Biochemist: The target is the single-stranded DNA-binding protein from Erysipelothrix.

Target sequence: MNKVIITGTLHGQLVKNEIGEGKSKLLFTIISRNDYPNREGIYENTFINCVAWNETAGFILRNFKSGDSIEAIGSIINETWEKDGVKQYKDRIHIKDVGFVPVKLKSQTE

Starting nanobody: QVQLVESGGGLVQVGGSLRLSCVVSGSYSSTYVMGWYRQAPGKRREMVADIITEGNIYYAGSVKGRFTISRDNAKKTSYLQMNNVKPEDTGVYYCRLDSSADYWGQGTQVTVSS

Modelled complex:
């Protein structure tokens, strides 16, 4: 089983790339706050590189923007390519489904 | 604690350029989002740009292609290069650091004159 569940903040300039044959690709980042501090007591963020395809990519573009909370389900994939004759590797999460994160509003007396 | 100090604001002519800086003192991580917001008189504060890395930048549509955000993690500093400024760019510009707590600067005035 290869499943990943992430909740975080969507980040990036969301641009859908048409790659031919009716396929489309969306690359973006989900920023997740670590639940443990570093040696200095600072909670750092983890950047999670994501890819969505076709209908899933379209849904994200229509319903989300940079800075929005998002929950996502997918699987880890390896992307490989060559640059100057050298194999390159990048892990991404292939996003299968996304959801809206419910946010309870604070009192508006601030 | 954390403090943010903006600098570089002032008077600039339409079509001119201005560079804003924001220096963070205190707790800092290169994984925190650094951003710039602005507020014109009588309007709500709006996002202008933010950055994590060169590959992870957002621009508001009204400034895309004219403004450039960057950061220098060694100096704990973000920069907003404002080019080809317009009268609608007039306002108070605020630096933001989105960390485990949300920190804001005091703001720096930018005034675009004809």
């Amino acid at each position: 089983m290869n499943k990943v569940i992430i909740t975080g903040t969507l980040h990036g300039q969301l641009v859908k790339n048409e790659i031919g044959e009716g396929k489309s690709k969306l690359l973006f980042t989900i920023i997740s706050r670590n639940d443990y501090p570093n040696r200095e007591g600072i909670y750092e963020n983890t950047f999670i590189n994501c890819v969505a395809w076709n209908e899933t990519a379209g849904f994200i573009l229509r319903n989300f923007k940079s800075g929005d909370s998002i929950e996502a389900i997918g699987s880890i994939i390896n992307e490989t390519w060559e640059k100057d004759g050298v194999k390159q590797y990048k892990d991404r999460i292939h996003i299968k489904d996304v959801g809206f994160v419910p946010v309870k509003l604070k009192s508006q007396t601030e | 604690q954390v403090q943010l100090v903006e600098s570089g604001g002032g008077l600039v002519q339409v079509g001119g350029s201005l560079r804003l800086s924001c220096v963070v003192s205190g707790s800092y991580s290169s994984t925190y989002v650094m951003g710039w917001y602005r507020q014109a008189p009588g309007k709500r504060r709006e996002m202008v740009a933010d950055i994590i890395t060169e590959g992870n930048i957002y621009y508001a549509g009204s400034v895309k292609g004219r403004f450039t955000i960057s950061r220098d993690n060694a100096k704990k500093t973000s920069y907003l290069q404002m080019n080809n400024v317009k009268p609608e760019d007039t306002g108070v510009y605020y630096c933001r650091l989105d960390s485990s707590a949300d920190y804001w600067g005091q703001g720096t005035q930018v005034t675009v004159s004809s």

The structures and binding effects here are all computed estimates that experiments would have to confirm.

The first round changes the binder from Y to Q at position 59, numbering sequentially along each chain. What does the tyrosine do?

Structural biologist: It sits in CDR2, where its backbone hydrogen-bonds to the target's Q13. The substitution is predicted to be helpful, so this design becomes the parent. Glutamine keeps the same bond, and the contacts don't explain the gain.

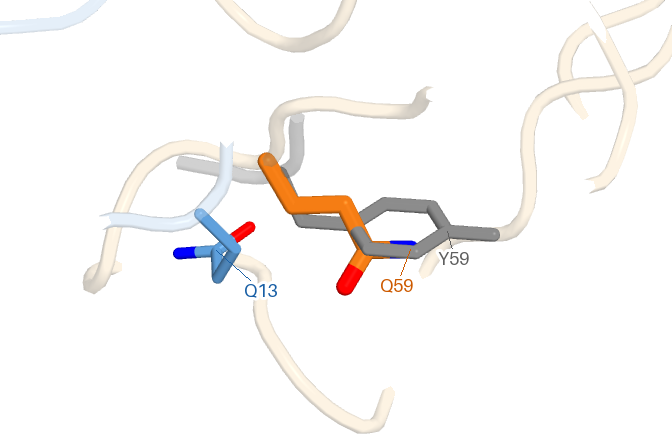
Y to Q at position 59 beside the target's Q13, with the old side chain gray, the new one orange and target residues blue. These views use one predicted model apiece and draw its polar contacts as dashes; only those that persist from model to model count as bonds in the text.

Biochemist: Next come S to K at position 30, T to L at 31 and I to L at 52.

Structural biologist: In CDR1, S30 has no stable contact, while T31 lies against the target's E44, N45 and F47 and hydrogen-bonds with N45. In CDR2, I52 rests on the target's H11, I31 and F47. Predicted affinity is much lower. The variant cannot be placed reliably, and no single substitution can be blamed.

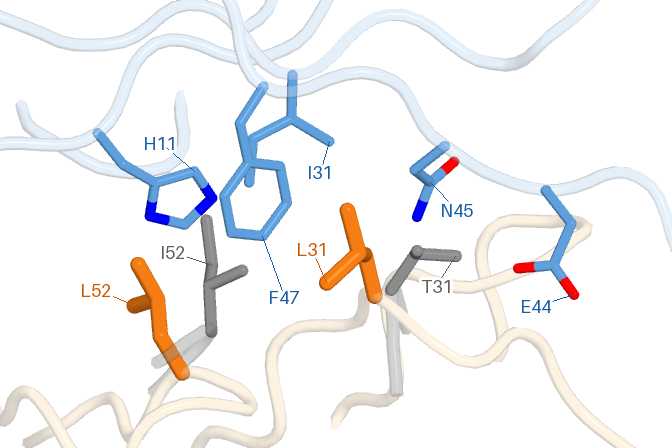
T to L at position 31 and I to L at 52, with the target's H11, I31, E44, N45 and F47.

Biochemist: What about S to Q at position 29, I to V at 52 and Y to K at 58?

Structural biologist: S29 hydrogen-bonds to the target's E44, I52 covers that largely hydrophobic patch, and Y58 leans on the target's S66. This is a far poorer predicted binder, with an uncertain pose. A smaller side chain at 52 or the missing ring at 58 might cost packing.

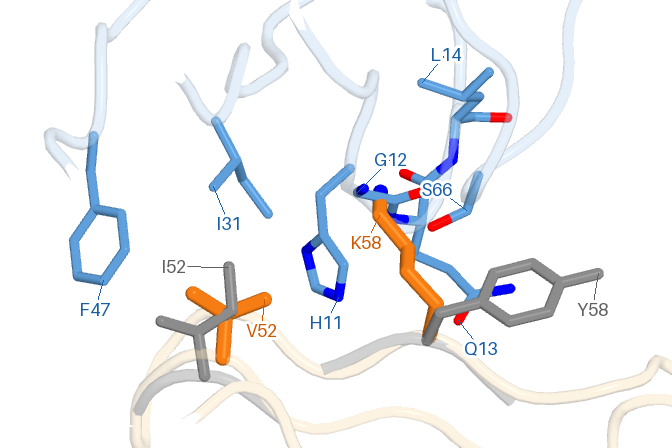
I to V at position 52 and Y to K at 58, overlaid on the parent's pose near the target's H11, I31, F47 and S66.

Biochemist: And T to L at position 31 alone?

Structural biologist: That is the threonine bonded to the target's N45. Replacing it is predicted to be harmful, and no dependable pose emerges. Leucine has no hydroxyl, which may matter in this parent.

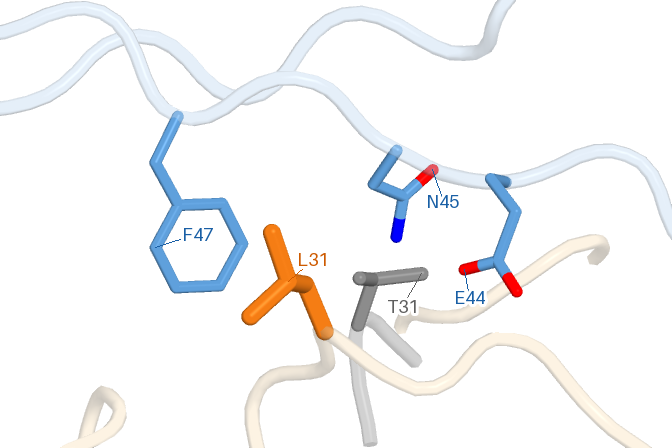
T to L at position 31, with the target's E44, N45 and F47.

Biochemist: How about Y to L at position 28, D to T at 50 and I to S at 57?

Structural biologist: Y28 grazes the target's I42, D50 hydrogen-bonds to its H11, and I57 brushes its H11 through Q13. The set is predicted to be strongly deleterious. Its placement is unclear, but shorter, uncharged threonine may be a poor partner for the histidine.

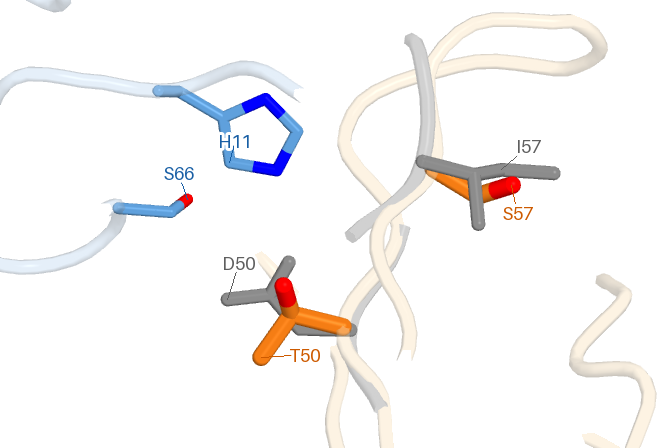
D to T at position 50 and I to S at 57, overlaid on the parent's pose near the target's H11 and S66.

Biochemist: Now take S to K at position 27, I to L at 52 and S to Y at 99.

Structural biologist: S27 only skims the target's I42, I52 sits on its H11, I31 and F47, and the backbone of S99, in CDR3, hydrogen-bonds to its R33. Predicted affinity is higher, making this the new parent. The binder shifts: K27 meets the target's E40, L52 additionally reaches its T29, and Y99 lies against its T9 and G67. Binder S30 and T31 gain hydrogen bonds to the target's E44, while binder Y32 loses its bond to Y43. Broader packing and a positive charge near glutamate plausibly help, though the credit can't be divided.

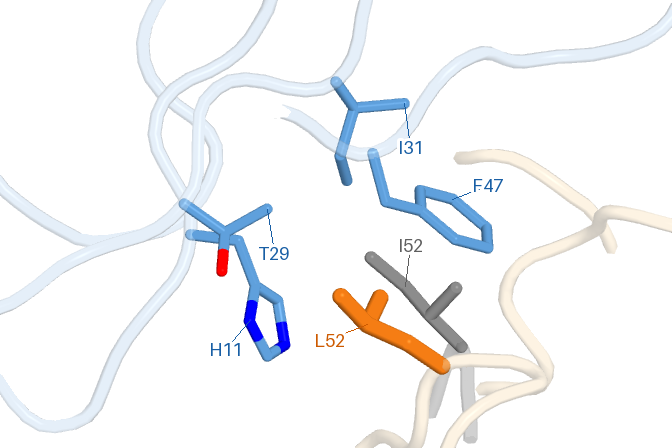
I to L at position 52, with the target's H11, T29, I31 and F47.

Biochemist: What happens with S to K at position 30, T to L at 31 and E to D at 54?

Structural biologist: S30 and T31 now both hydrogen-bond to the target's E44, and T31 also holds its N45 and F47. E54, in CDR2, rests on that same phenylalanine. The result is a much poorer predicted binder. K30 keeps a backbone bond to E44 but forms no salt bridge. L31 keeps a backbone bond to N45 and its packing but loses the other hydrogen bonds, and D54 still touches F47. Those lost bonds may go uncompensated here.

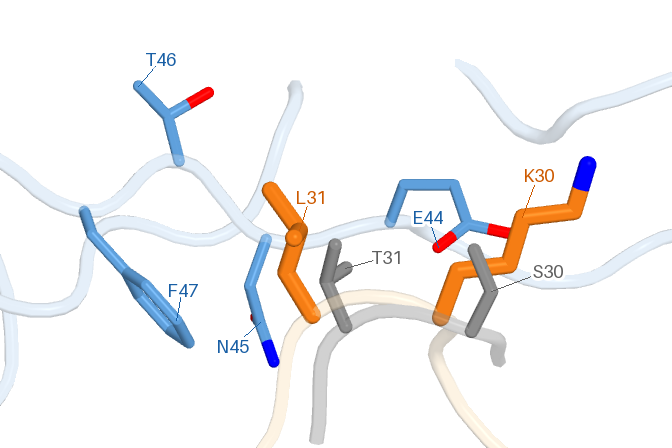
T to L at position 31 and S to K at 30, with the target's E44, N45, T46 and F47.

Biochemist: Then there is T to N at position 31, Y to N at 58 and Q to Y at 59.

Structural biologist: T31 bonds to the target's E44 and N45, Y58 lies against its Q13 and S66, and Q59 has the backbone bond to Q13. Together they are predicted to be very harmful. The pose moves, N31 holds the target's N45 but not E44, and Y59 loses the Q13 bond. N58 touches the target's G12 and hydrogen-bonds to S66, which may not make up for the ring.

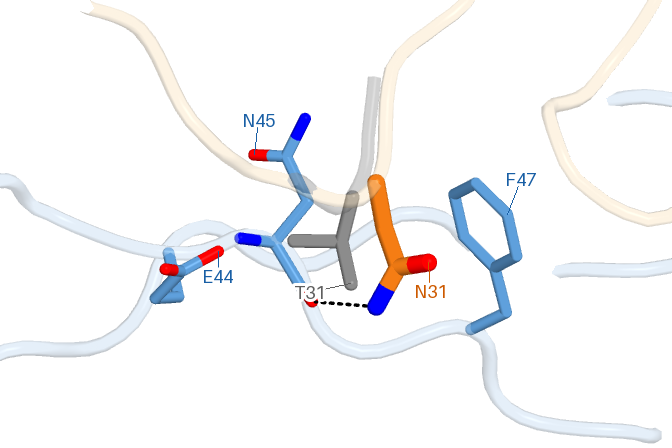
T to N at position 31, with the target's E44, N45 and F47.

Biochemist: What of Y to F at position 28, Y to P at 32 and L to R at 52?

Structural biologist: Y28 lightly touches the target's R33 and I42, Y32 grazes its N45 and F47, and L52 covers the patch around its I31. Predicted affinity is far lower, with no trustworthy pose. Arginine could bury a charge against hydrophobic residues, and proline could distort CDR1.

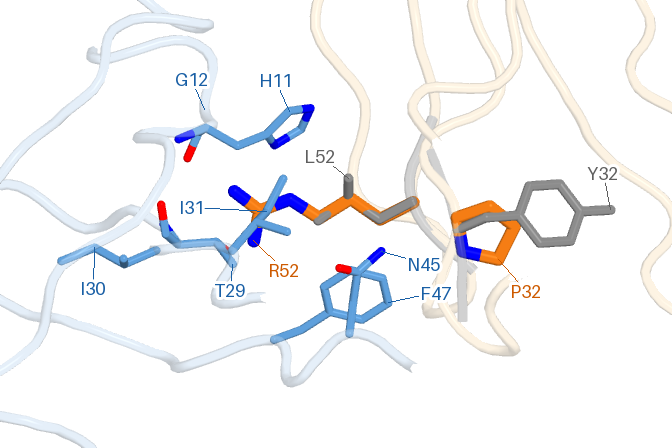
L to R at position 52 and Y to P at 32, overlaid on the parent's pose near the target's H11, T29, I31, N45 and F47.

Biochemist: Suppose we have S to K at position 30, T to L at 31 and I to F at 57.

Structural biologist: S30 and T31 make their bonds around the target's E44 and N45, while I57 just brushes its H11 and Q13. This combination is predicted to be beneficial and becomes the parent. K30 forms a salt bridge with the target's E44, and L31 keeps its backbone bond to N45 and its contact with F47. Binder Y28 gains a hydrogen bond to the target's R33, and binder S29 one to the backbone of N45. These polar contacts may offset the threonine's lost bonds.

The same pair at 30 and 31 fares badly alongside D54, so context matters. F57 still hardly meets the target, and we can't tell whether it helps indirectly or D54 hurts.

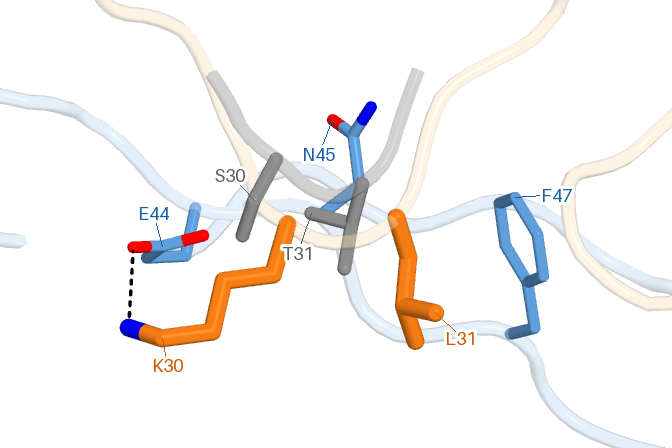
T to L at position 31 and S to K at 30, with the target's E44, N45 and F47.

Biochemist: What does K to R at position 30 do?

Structural biologist: K30 holds the target's E44 through a backbone bond and the salt bridge. Arginine is predicted to be highly deleterious, and the pose becomes uncertain. Charge alone seems insufficient, perhaps because the bulkier guanidinium group fits poorly.

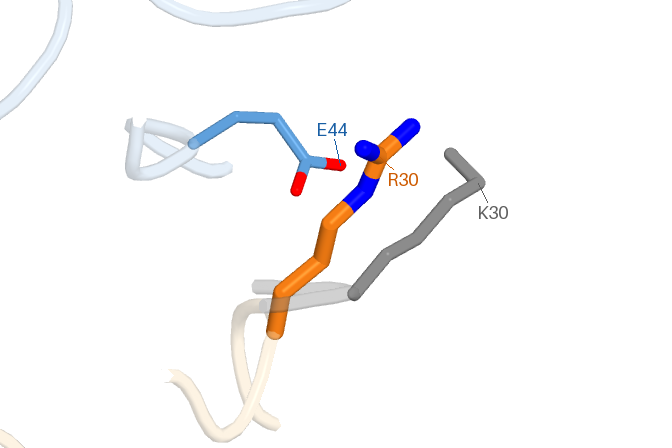
K to R at position 30, overlaid on the parent's pose beside the target's E44.

Biochemist: And L to N at position 31?

Structural biologist: L31 rests on the target's F47, its backbone bonded to N45. Predicted affinity is lower. N31 still contacts both, and binder Y32 picks up the target's R33 and Y43, but the hydrogen bonds from binder Y28 to R33, S29 to N45 and K30 to E44 disappear. Leucine may support this arrangement of CDR1 better.

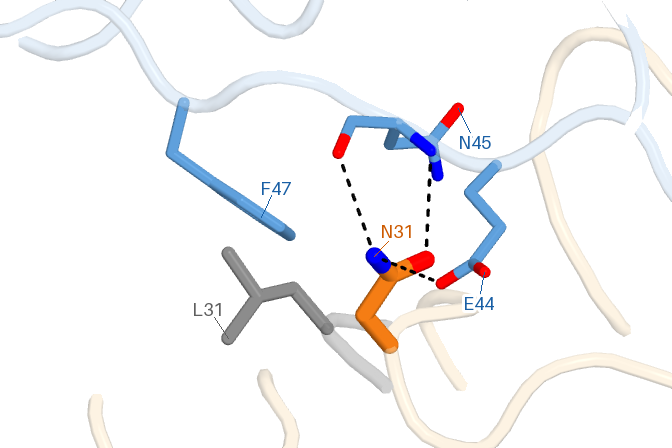
L to N at position 31, with the target's E44, N45 and F47.

Biochemist: How do Y to D at position 28, D to Y at 50 and E to D at 54 fare?

Structural biologist: Y28 hydrogen-bonds to the target's R33, D50 does so to its H11, and E54 lies on its F47. The variant is a far poorer predicted binder and has no clear placement. Tyrosine might crowd the histidine, and the shorter side chains might reach their partners less well.

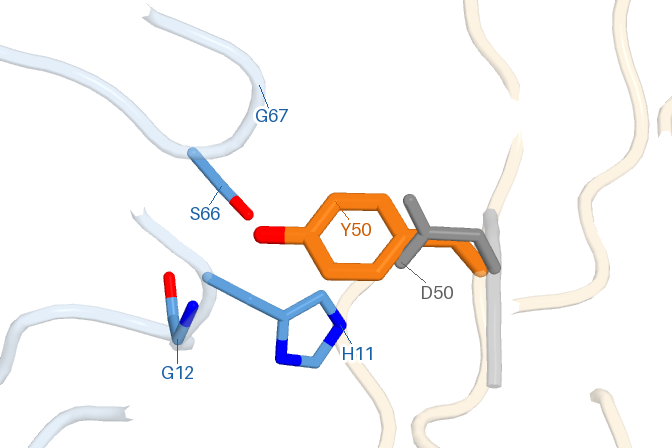
D to Y at position 50, overlaid on the parent's pose near the target's H11, G12, S66 and G67.

Biochemist: Consider Y to D at position 28, E to S at 54 and Y to L at 58.

Structural biologist: Y28 and E54 contact the target's R33 and F47 as before, and Y58 spreads over its G12, Q13 and S66. The change is predicted to be very harmful, again without a reliable pose. All three side chains shrink, so lost reach is a possible cause.

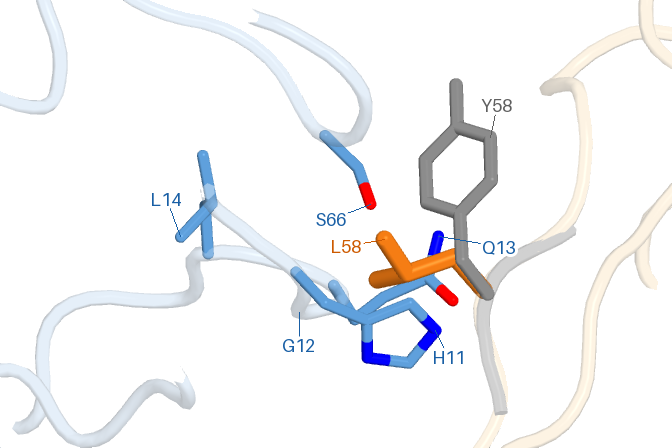
Y to L at position 58, overlaid on the parent's pose near the target's H11, G12, Q13, L14 and S66.

Biochemist: What about Y to I at position 58 by itself?

Structural biologist: That replaces the ring lying across the target's G12, Q13 and S66. Predicted affinity is much lower. I58 keeps the first two but loses S66, and the binder shifts. CDR1 gains some packing but loses hydrogen bonds to the target's R33 and E44. The long, flat tyrosine probably helps set the whole binder's orientation.

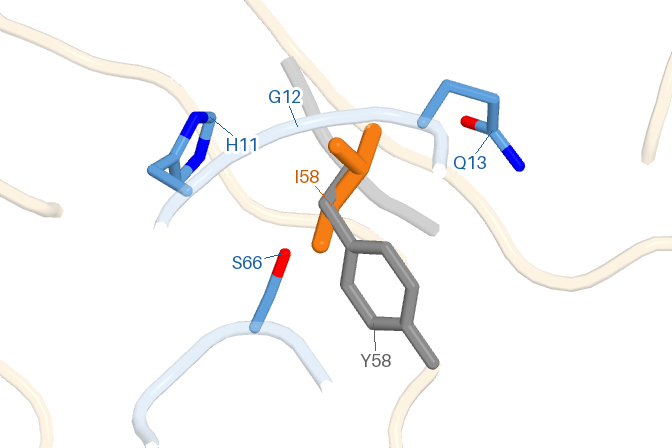
Y to I at position 58, with the target's H11, G12, Q13 and S66.

Biochemist: And V to I at position 33?

Structural biologist: The binder's V33, in CDR1, makes only glancing contact with the target's I31. The substitution is predicted to be strongly deleterious. Isoleucine does sit more fully against that residue, so the contacts don't explain the loss, though crowding is conceivable.

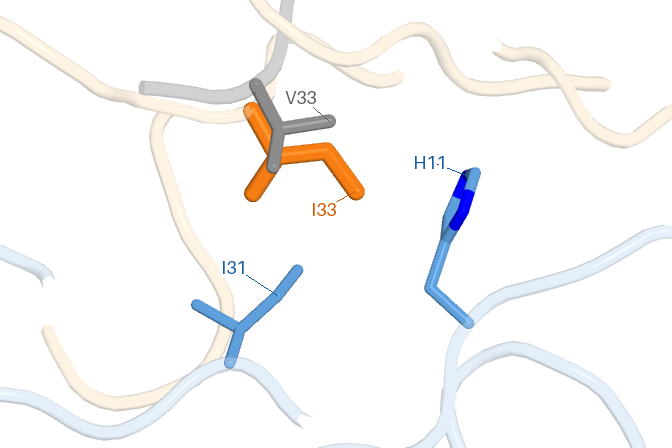
V to I at position 33, with the target's H11 and I31.

Biochemist: Which design comes out best overall?

Structural biologist: The one carrying K27, K30, L31, L52, F57, Q59 and Y99. It is a far better predicted binder than the start, with a moderately confident interface.

Final sequence: QVQLVESGGGLVQVGGSLRLSCVVSGKYSKLYVMGWYRQAPGKRREMVADILTEGNFYQAGSVKGRFTISRDNAKKTSYLQMNNVKPEDTGVYYCRLDYSADYWGQGTQVTVSS

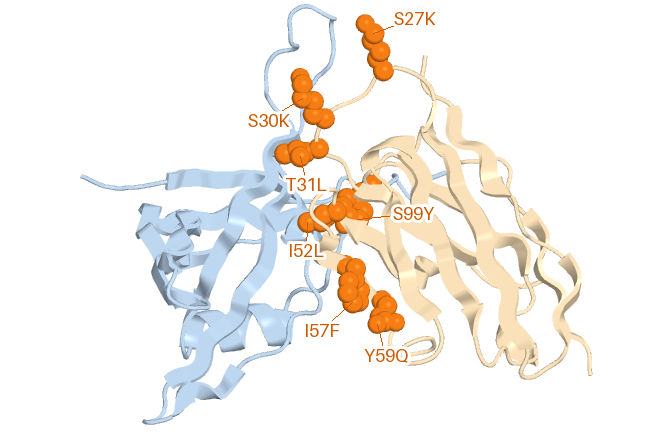
The final complex, with the target pale blue, the binder pale orange and side chains that differ from the start as orange spheres.

Biochemist: So what does this target want from a binder?

Structural biologist: In CDR1, the predictions favor lysines at 27 and 30 facing the target's E40 and E44, tyrosine at 28 reaching its R33, and hydrogen bonds from S29 and the backbone of 31 to its N45. Leucine at 31 suits only some contexts.

In CDR2, they favor aspartate at 50 for the target's H11, leucine at 52 on the patch around its F47, and glutamate at 54 alongside. Tyrosine at 58 spans the target's G12, Q13 and S66, and glutamine at 59 bonds to Q13 through its backbone. In CDR3, D98 hydrogen-bonds to the target's N45, and Y99 covers its T9, I31 and G67.

The clearest things to avoid, on these predictions, are arginine at 30, asparagine at 31 and isoleucine at 33 or 58. Replacing Y28, D50 or E54, or putting a charge at 52, also looks unfavorable, but that evidence comes only from combined substitutions.